Target, the PB1 domain of auxin-responsive protein IAA9 from Oryza sativa subsp. japonica: ANYVKVKKEGDAIGRKVDLALHSSYDELAATLARMFPTNDHQGEKKMANDDHGDAAGPVVTYEDGDGDWMLVGDVPWDDFARSVKRLKILG

Starting antibody Fv, with heavy (HC) and light (LC) chains each numbered sequentially: VH: EVQLQQSGPELVKPGASVKISCKASGYTSTDYSMNWMKQSPEKSLEWIGEIFPGNGKTTDNQKFKAKATLTVDKSSSTAYMQLKSLTSEDSAVYYCARTSRYYWGQGTSVTVSS VL: DIVLTQSPASLAVSLGQRATISCRASESLRLLSIHVLQWYQQKPGQPPKVLIYAASLLRSGVPARFSGSGSGTDFSLNIHPVEEDDIAMYFCQQGRSSPTTFGGGTKLEIK

The two are predicted to dock like this:
Amino acid sequence: ANYVKVKKEGDAIGRKVDLALHSSYDELAATLARMFPTNDHQGEKKMANDDHGDAAGPVVTYEDGDGDWMLVGDVPWDDFARSVKRLKILG
Amino acid sequence: EVQLQQSGPELVKPGASVKISCKASGYTSTDYSMNWMKQSPEKSLEWIGEIFPGNGKTTDNQKFKAKATLTVDKSSSTAYMQLKSLTSEDSAVYYCARTSRYYWGQGTSVTVSS
Amino acid sequence: DIVLTQSPASLAVSLGQRATISCRASESLRLLSIHVLQWYQQKPGQPPKVLIYAASLLRSGVPARFSGSGSGTDFSLNIHPVEEDDIAMYFCQQGRSSPTTFGGGTKLEIK
Repeated sequence: ANYVKVKKEGDAIGRKVDLALHSSYDELAATLARMFPTNDHQGEKKMANDDHGDAAGPVVTYEDGDGDWMLVGDVPWDDFARSVKRLKILG
Repeated sequence: EVQLQQSGPELVKPGASVKISCKASGYTSTDYSMNWMKQSPEKSLEWIGEIFPGNGKTTDNQKFKAKATLTVDKSSSTAYMQLKSLTSEDSAVYYCARTSRYYWGQGTSVTVSS
Repeated sequence: DIVLTQSPASLAVSLGQRATISCRASESLRLLSIHVLQWYQQKPGQPPKVLIYAASLLRSGVPARFSGSGSGTDFSLNIHPVEEDDIAMYFCQQGRSSPTTFGGGTKLEIK
């Protein structure tokens, strides 16, 4: 087991993710999506944009071994998975 | 300041083994993985694998699993890579790196002469 | 394994002009809101030095004349204006999927 605390900005309560159950960024992203679902269906106004930037996911940061907040995805998965202390989802 | 100091150049015969060291200083080595890369003279970099000094566990590129063995000595903050059954295709510069914040050793040249 | 294809293999650019280096990935490098792609500079006899991470973010201490762009599978490194100190090899690297892989490199020369 390798539990990491995850907190989304604006949520009162954090969650835990067991990184030992994850072998890739894809698996982590899927877990975070289940824990923190978005309300993408709220606005029928979504279709006006022609956004091919389509970086549609949240910004996720992590605390590294030095206590600094870094961008999830800044290093290969194996480096990330072994050194991450906790996660923060920005809003 | 973070520094990764690698051992010196190696000139070896085919069939032999070599062990390259990478001494880490300026940070807590058990908090970060140590990665190893191969750079052949005319080729891009190739990732060999990583080792986490905190528990000694590795993740290896399957291509190098039979060639390279990664180890650490936590008391000296030194990572090692052993290359075995050397052939001319193993002649390259090998780097250790802490990819978190992108610190690289100076490289170790291995030349396998026939 | 994700294959990164860089182009061109070599590039000659006059001082003060723009250099553009392309990196194409065989699969999307997207992770959430970012792309897991780095750009490195390597001068002879030296280890690689990172310039750009997450496709577009400049590493602290790297001159602003370096910039990265792109999304999905198509990425570019721009150098403008090119200075003599920029003579080097340039590599892209993806960290999206294990094993991490590198592009084949682009040699930048002046003139």

Nothing was tested at the bench, and all structures and changes in binding are computed predictions.

## Mutant 1: LC V36Y

LC V36Y greatly reduced predicted binding relative to the starting design. The valine, in CDR-L1, had rested against target G73, whereas with tyrosine the complex could not be placed reliably. A glycine lets a partner come very close to the backbone, and the gap probably had no room for a ring. The starting design remained the incumbent.

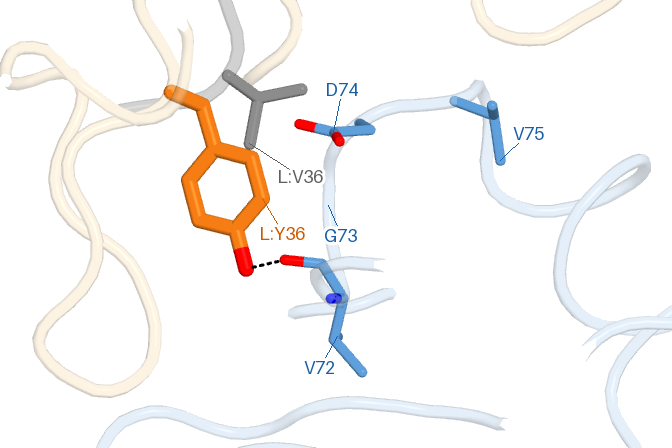
LC V36Y near target V72, G73, D74 and V75, with the old side chain in gray, the new one in orange and target residues in blue. Only one of the repeated predictions is pictured each time, with dashes for its possible hydrogen bonds; only those that persist from model to model count as bonds in the text.

## Mutant 2: LC H35Y

With LC H35Y, predicted binding was essentially unchanged. This CDR-L1 histidine had no consistent partner on the target, and the tyrosine reached target A55. Touching a small loop residue apparently added little, and the edit was not kept.

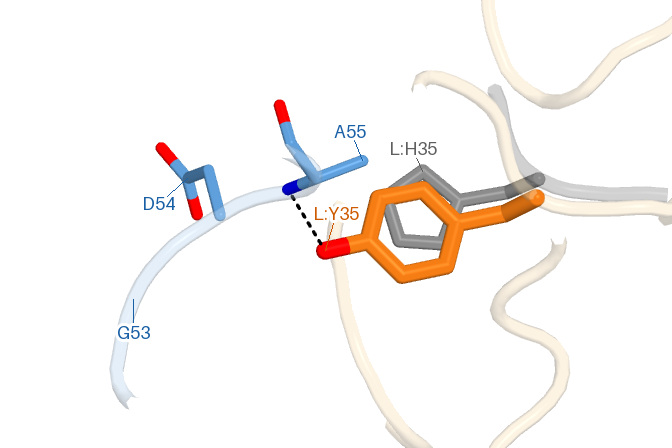
LC H35Y with target G53, D54 and A55.

## Mutant 3: LC L32E

LC L32E was predicted to be strongly deleterious. The CDR-L1 leucine had made a hydrophobic contact with V60, on a target strand, and the glutamate mutant yielded no trustworthy binding geometry. The likely cost was stripping water from a carboxylate against a nonpolar surface that offered nothing in return. Leucine stayed.

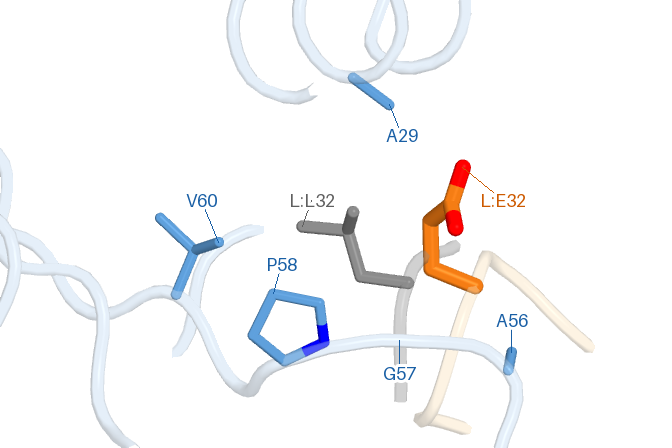
LC L32E with target A29, G57, P58 and V60.

## Mutant 4: HC Y32R

Predicted binding fell sharply with HC Y32R. The CDR-H1 tyrosine had lain against target G65, D66 and S83, hydrogen bonding to D66 and to the backbone of G65 and D66. Arginine could in principle pair with the aspartate, but no dependable pose emerged. The fit of the ring and its hydroxyl seemed to matter more than charge, and the edit was dropped.

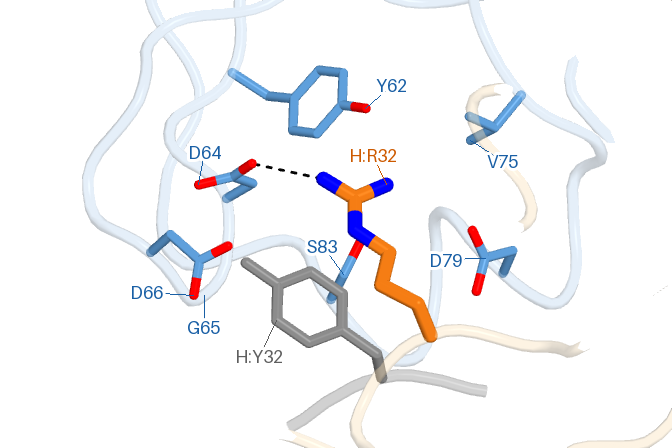
HC Y32R with target D64, G65, D66 and S83.

## Mutant 5: HC F52Y

HC F52Y reduced predicted binding. In CDR-H2, both the old ring and the new one lay against R82 on a target helix, so the contacts did not explain the loss. The hydroxyl found no hydrogen bond to the target, and added polarity may have been a burden here. The incumbent kept phenylalanine.

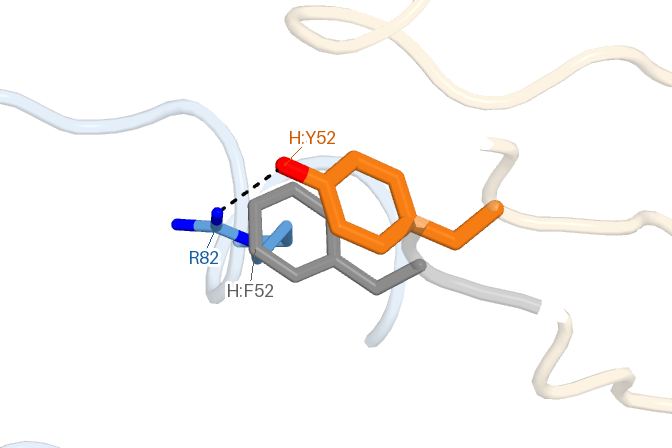
HC F52Y beside target R82.

## Mutant 6: HC N55D/LC G95H

The pair HC N55D/LC G95H improved predicted binding. In CDR-H2, HC N55 had lacked a stable contact, and the aspartate formed a salt bridge with target R82, while HC E50 lost its own bridge to that residue. In CDR-L3, LC G95 had only grazed the target. The histidine lay along target D74, V75 and P76 and hydrogen bonded to the backbone of G73, D74 and V75, apparently filling space that glycine had left empty.

Elsewhere, HC S33 gained a hydrogen bond to target D79, while LC L31 and LC V36 lost contact with target V72 and G73, respectively. This mutant alone could not divide the credit between its edits. Both were carried forward in the new incumbent.

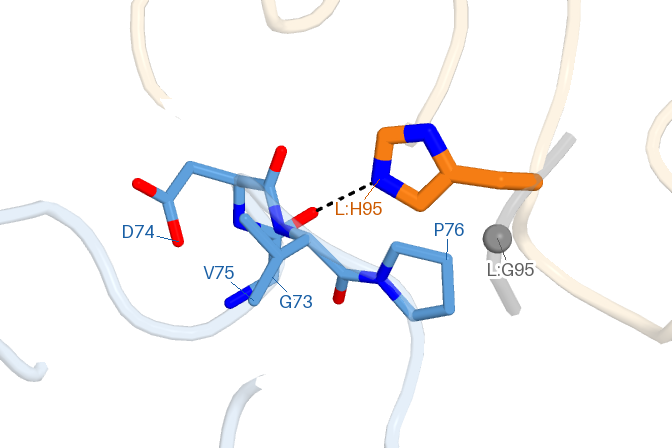
LC G95H with target G73, D74, V75 and P76.

## Mutant 7: LC R30K

LC R30K was predicted to be neutral. The CDR-L1 arginine had hydrogen bonded to the backbone of target A56, which the lysine only brushed. That bond to a target loop was apparently dispensable. The incumbent stood.

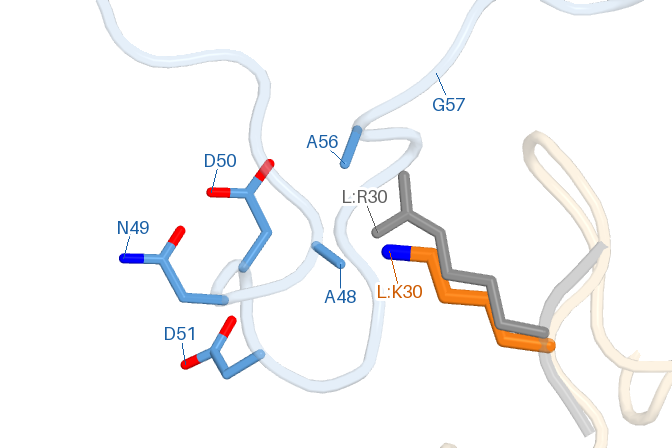
LC R30K with target D50, D51, A56 and G57.

## Mutant 8: HC Y102K

A large reduction in predicted binding followed HC Y102K. The CDR-H3 tyrosine had made only marginal contact with target D74, whereas the lysine formed salt bridges with target D64 and D68. HC R98 also gained a bridge to target D66. However, HC R101 lost its bridge to target D64, and HC Y32 lost its hydrogen bond to D64 and its packing against D66.

The lysine seemed to rearrange an acidic patch that the binder already served, and the tyrosine may also have supported the loop's shape. The edit was discarded.

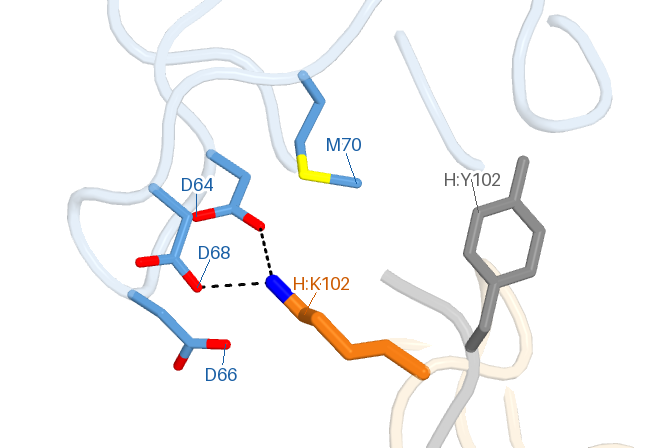
HC Y102K with target D64, D66, D68 and M70, the old binder superposed on the new pose.

## Mutant 9: HC F52Q/S100F

Together, HC F52Q/S100F were predicted to be highly deleterious. HC F52 had covered target D78, D79 and R82; glutamine hydrogen bonded to R82 and lay against it, but gave up the aspartates. In CDR-H3, HC S100 had skimmed target D74 and V75, and the phenylalanine settled against V75 while neighboring HC R101 stopped packing against target D68. Lost ring coverage, crowding of CDR-H3 or both could have been responsible. Neither edit was kept.

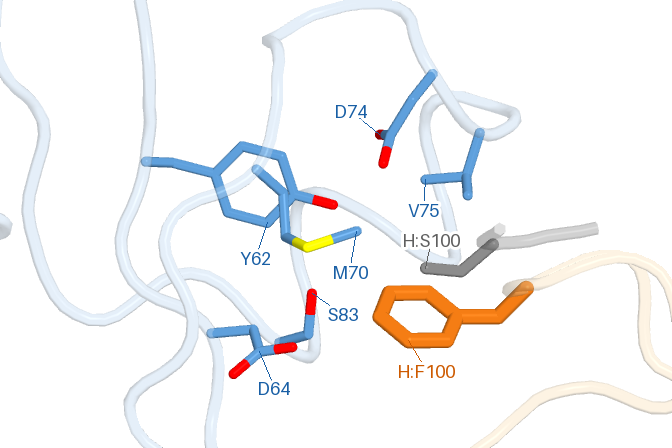
HC S100F with target Y62, D64, M70, D74 and V75.

## Mutant 10: LC S97K

Predicted binding improved with LC S97K. The CDR-L3 serine had no regular target contact, while the longer, positive lysine formed a salt bridge with D26 on a target helix. LC L31 also regained its contact with target V72. Unlike mutant 8, this edit added charge with no contacts lost elsewhere, which may be why it helped. The mutant became the incumbent.

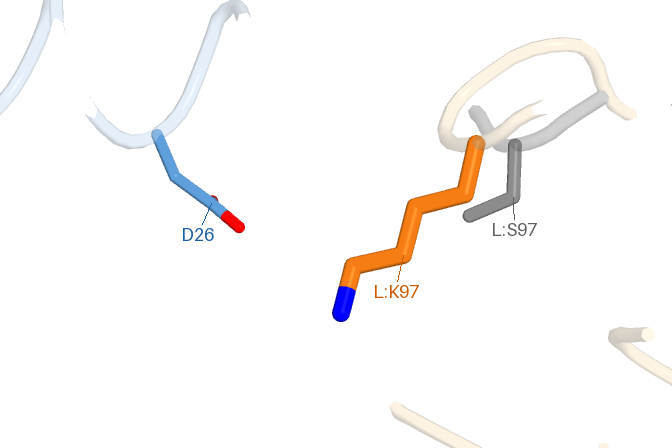
LC S97K beside target D26.

## Mutant 11: LC R96E

LC R96E reduced predicted binding by a wide margin. The CDR-L3 arginine had formed a salt bridge with target D26, and the glutamate held no lasting contact. Reversing the charge removed an attraction and probably introduced repulsion, which the adjacent LC K97 did not offset. Arginine was retained.

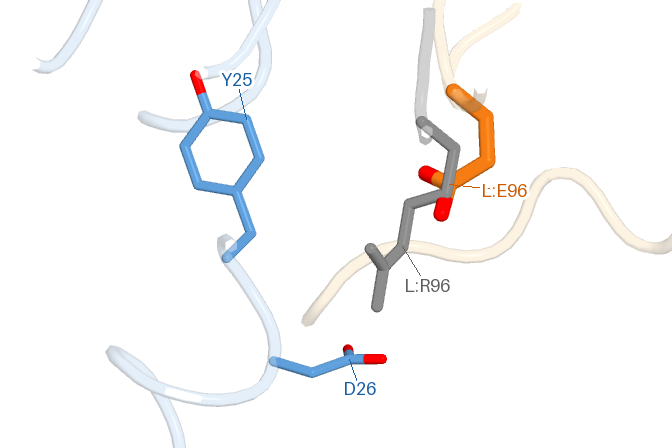
LC R96E with target Y25 and D26.

## Mutant 12: HC T59I

HC T59I was predicted to be beneficial. The CDR-H2 threonine had hydrogen bonded to target D78, and isoleucine lay against the same residue instead. HC E50 was also no longer close to the like charge of target D78. An exposed hydrogen bond competes with water and can be worth little, so better packing, eased repulsion or both may have outweighed it. The edit joined the incumbent.

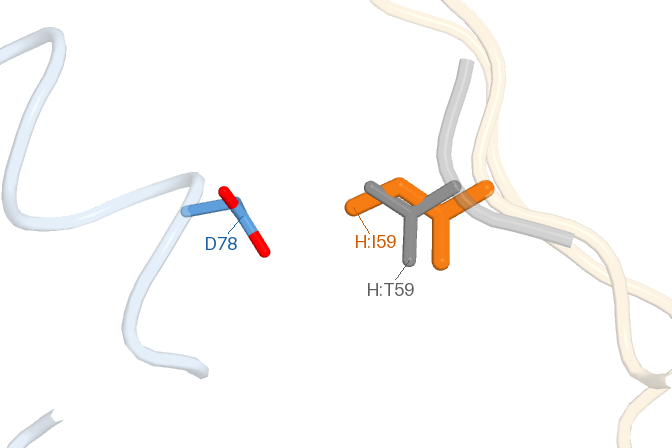
HC T59I beside target D78.

## Mutant 13: LC R30K/L57I

LC R30K/L57I left predicted binding about where it was. LC R30 had only fleeting contact with target M47, A56 and G57, and the lysine was similarly loose near target A55. In CDR-L2, leucine and isoleucine alike just reached target L71. These conservative changes at the rim seemed to have little to gain or lose, and neither was adopted.

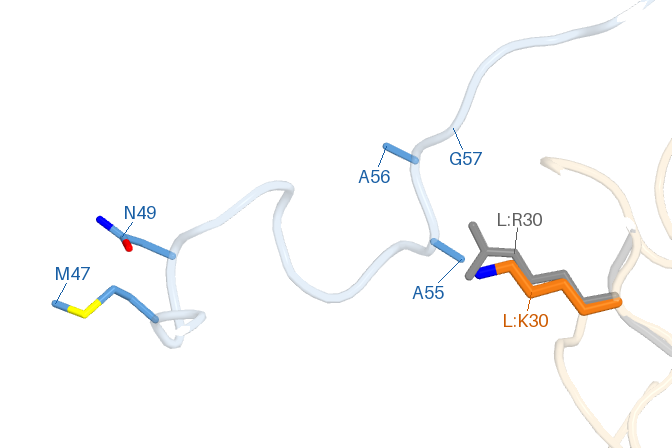
LC R30K with target M47, A55, A56 and G57.

## Mutant 14: HC S33F

The predicted effect of HC S33F was neutral. This CDR-H1 serine had hydrogen bonded to target D79, and the phenylalanine spread over target D78, D79 and R82. At the same time, HC F52 lost contact with both aspartates, and HC E50 again lay near target D78. The new ring appeared mostly to take over surface that was already covered. Serine remained.

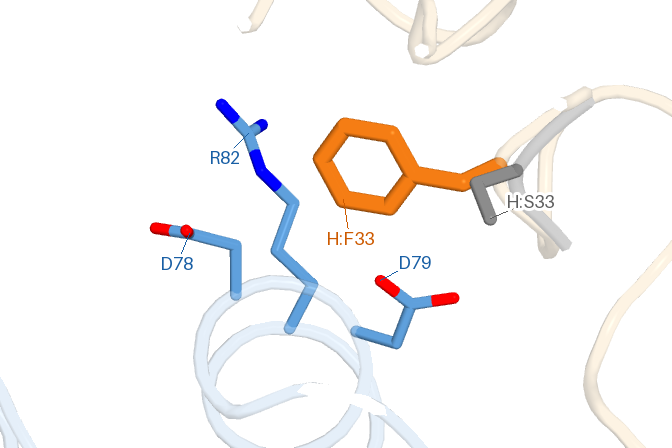
HC S33F with target D78, D79 and R82.

## Mutant 15: HC R101I

With HC R101I, predicted binding was reduced. The CDR-H3 arginine had formed a salt bridge with target D68 and rested against M70, while isoleucine kept no persistent contact. Nearby, HC T99 moved from target V75 and P76 to D79, and HC S100 picked up V75. A short, uncharged side chain presumably lacked both the reach and the charge this site called for. The incumbent was unchanged.

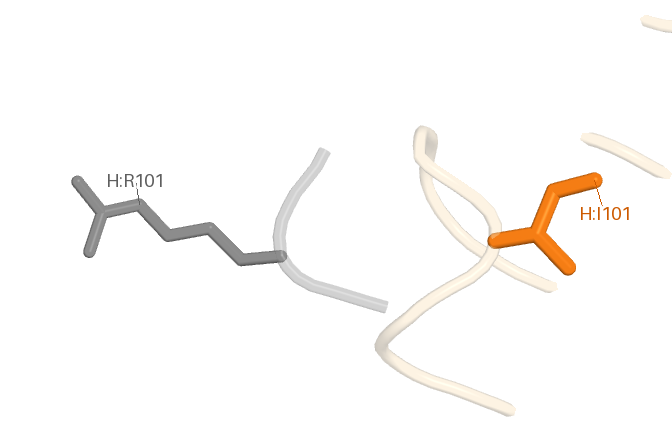
HC R101I, with the old binder superposed on the new pose and no target residue near enough to draw.

## Mutant 16: LC H95G

The reversion LC H95G was predicted to be severely deleterious. Histidine had hydrogen bonded to the backbone of target G73 and D74 and packed along D74, V75 and P76; glycine kept only faint contact with the last two. HC T99 also left target V75 and P76 for a hydrogen bond to D79, and LC L31 lost target V72.

Because HC D55 was still present, this isolated the histidine from mutant 6 as an important contributor, probably one that steadied neighboring contacts too. The separate value of HC D55 remained unknown. Histidine was kept.

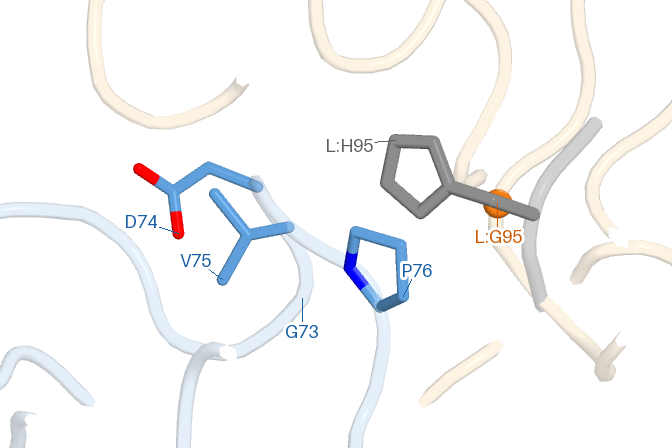
LC H95G with target G73, D74, V75 and P76.

## Mutant 17: HC Y32V/S33T

HC Y32V/S33T lowered predicted binding. Valine lost the hydrogen bond that HC Y32 had made to target D66 and found no replacement. Threonine preserved the bond from HC position 33 to target D79 and added packing there, although HC F52 lost that residue and HC T99 lost target V75. Loss of the tyrosine was a plausible cause, in line with mutant 4, but the edits were not separated. Both were dropped.

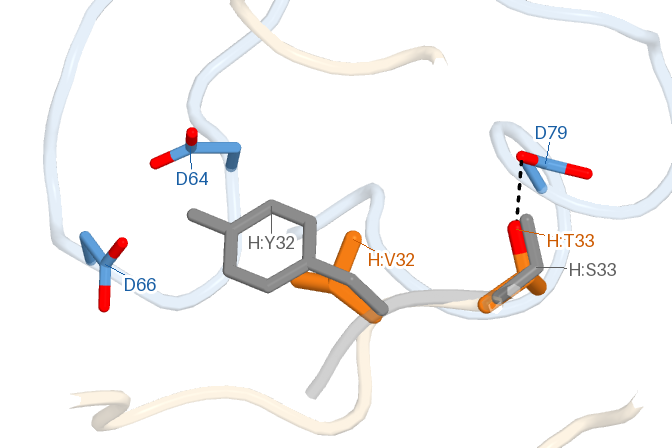
HC Y32V/S33T with target D64, D66 and D79.

## Mutant 18: LC L31F

Predicted binding was much reduced by LC L31F. In CDR-L1, phenylalanine lay against target Y25 and V72 just as leucine had. HC R101 even gained a salt bridge with target D66, and LC H95 a hydrogen bond to the backbone of target V75. The contacts did not account for the result, though the larger, stiffer ring may have fitted poorly. Leucine stayed.

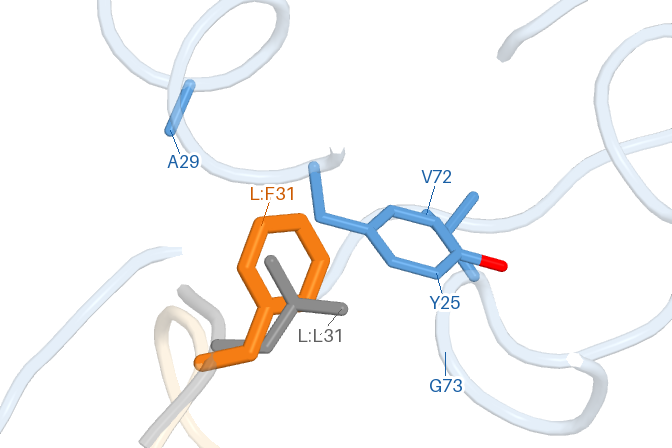
LC L31F with target Y25, A29, V72 and G73.

## Final design

The best design was mutant 12, carrying HC N55D/T59I and LC G95H/S97K. Its interface was modelled with confidence, and its predicted binding was greatly improved over the start.

Final sequence: VH: EVQLQQSGPELVKPGASVKISCKASGYTSTDYSMNWMKQSPEKSLEWIGEIFPGDGKTIDNQKFKAKATLTVDKSSSTAYMQLKSLTSEDSAVYYCARTSRYYWGQGTSVTVSS VL: DIVLTQSPASLAVSLGQRATISCRASESLRLLSIHVLQWYQQKPGQPPKVLIYAASLLRSGVPARFSGSGSGTDFSLNIHPVEEDDIAMYFCQQHRKSPTTFGGGTKLEIK

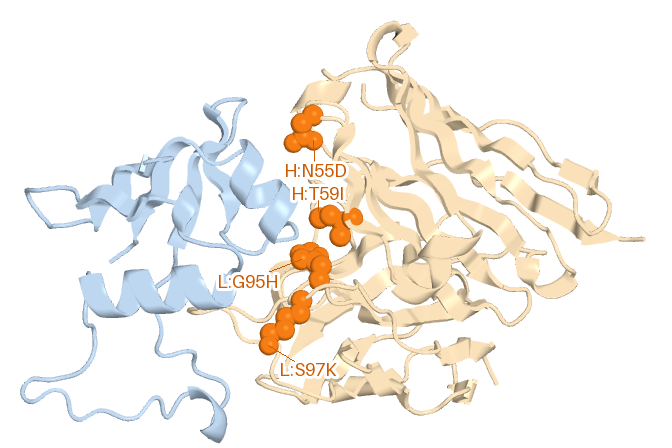
The whole final complex, with the target in pale blue, the binder in pale orange and side chains that differ from the start as orange spheres.

## What the predictions favored

The predictions favored histidine at LC 95, to cover the target loop from G73 to P76 and hydrogen bond to its backbone. Beside it, they favored positive charge facing target D26: arginine at LC 96 and lysine at LC 97, although only the arginine's salt bridge persisted in the final model. The target's nonpolar surface suited aliphatic side chains, with LC L31 against Y25 and V72 and LC L32 against A29 and V60.

On the HC side, the acidic target loop was best served by tyrosine at HC 32, bonded to D66, and arginine at HC 101, paired with D68. The target helix bearing D78, D79 and R82 favored phenylalanine at HC 52 and isoleucine at HC 59. Aspartate at HC 55 paired with target R82, but was never assessed alone. LC 30, 35 and 57 and HC 33 tolerated substitution without predicted gain.

The predictions argued against acids at LC 32 or 96, rings at LC 31 or 36, a more polar side chain at HC 52, and lysine at HC 102. New salt bridges or packing tended to bring no predicted benefit when they displaced contacts the binder already made.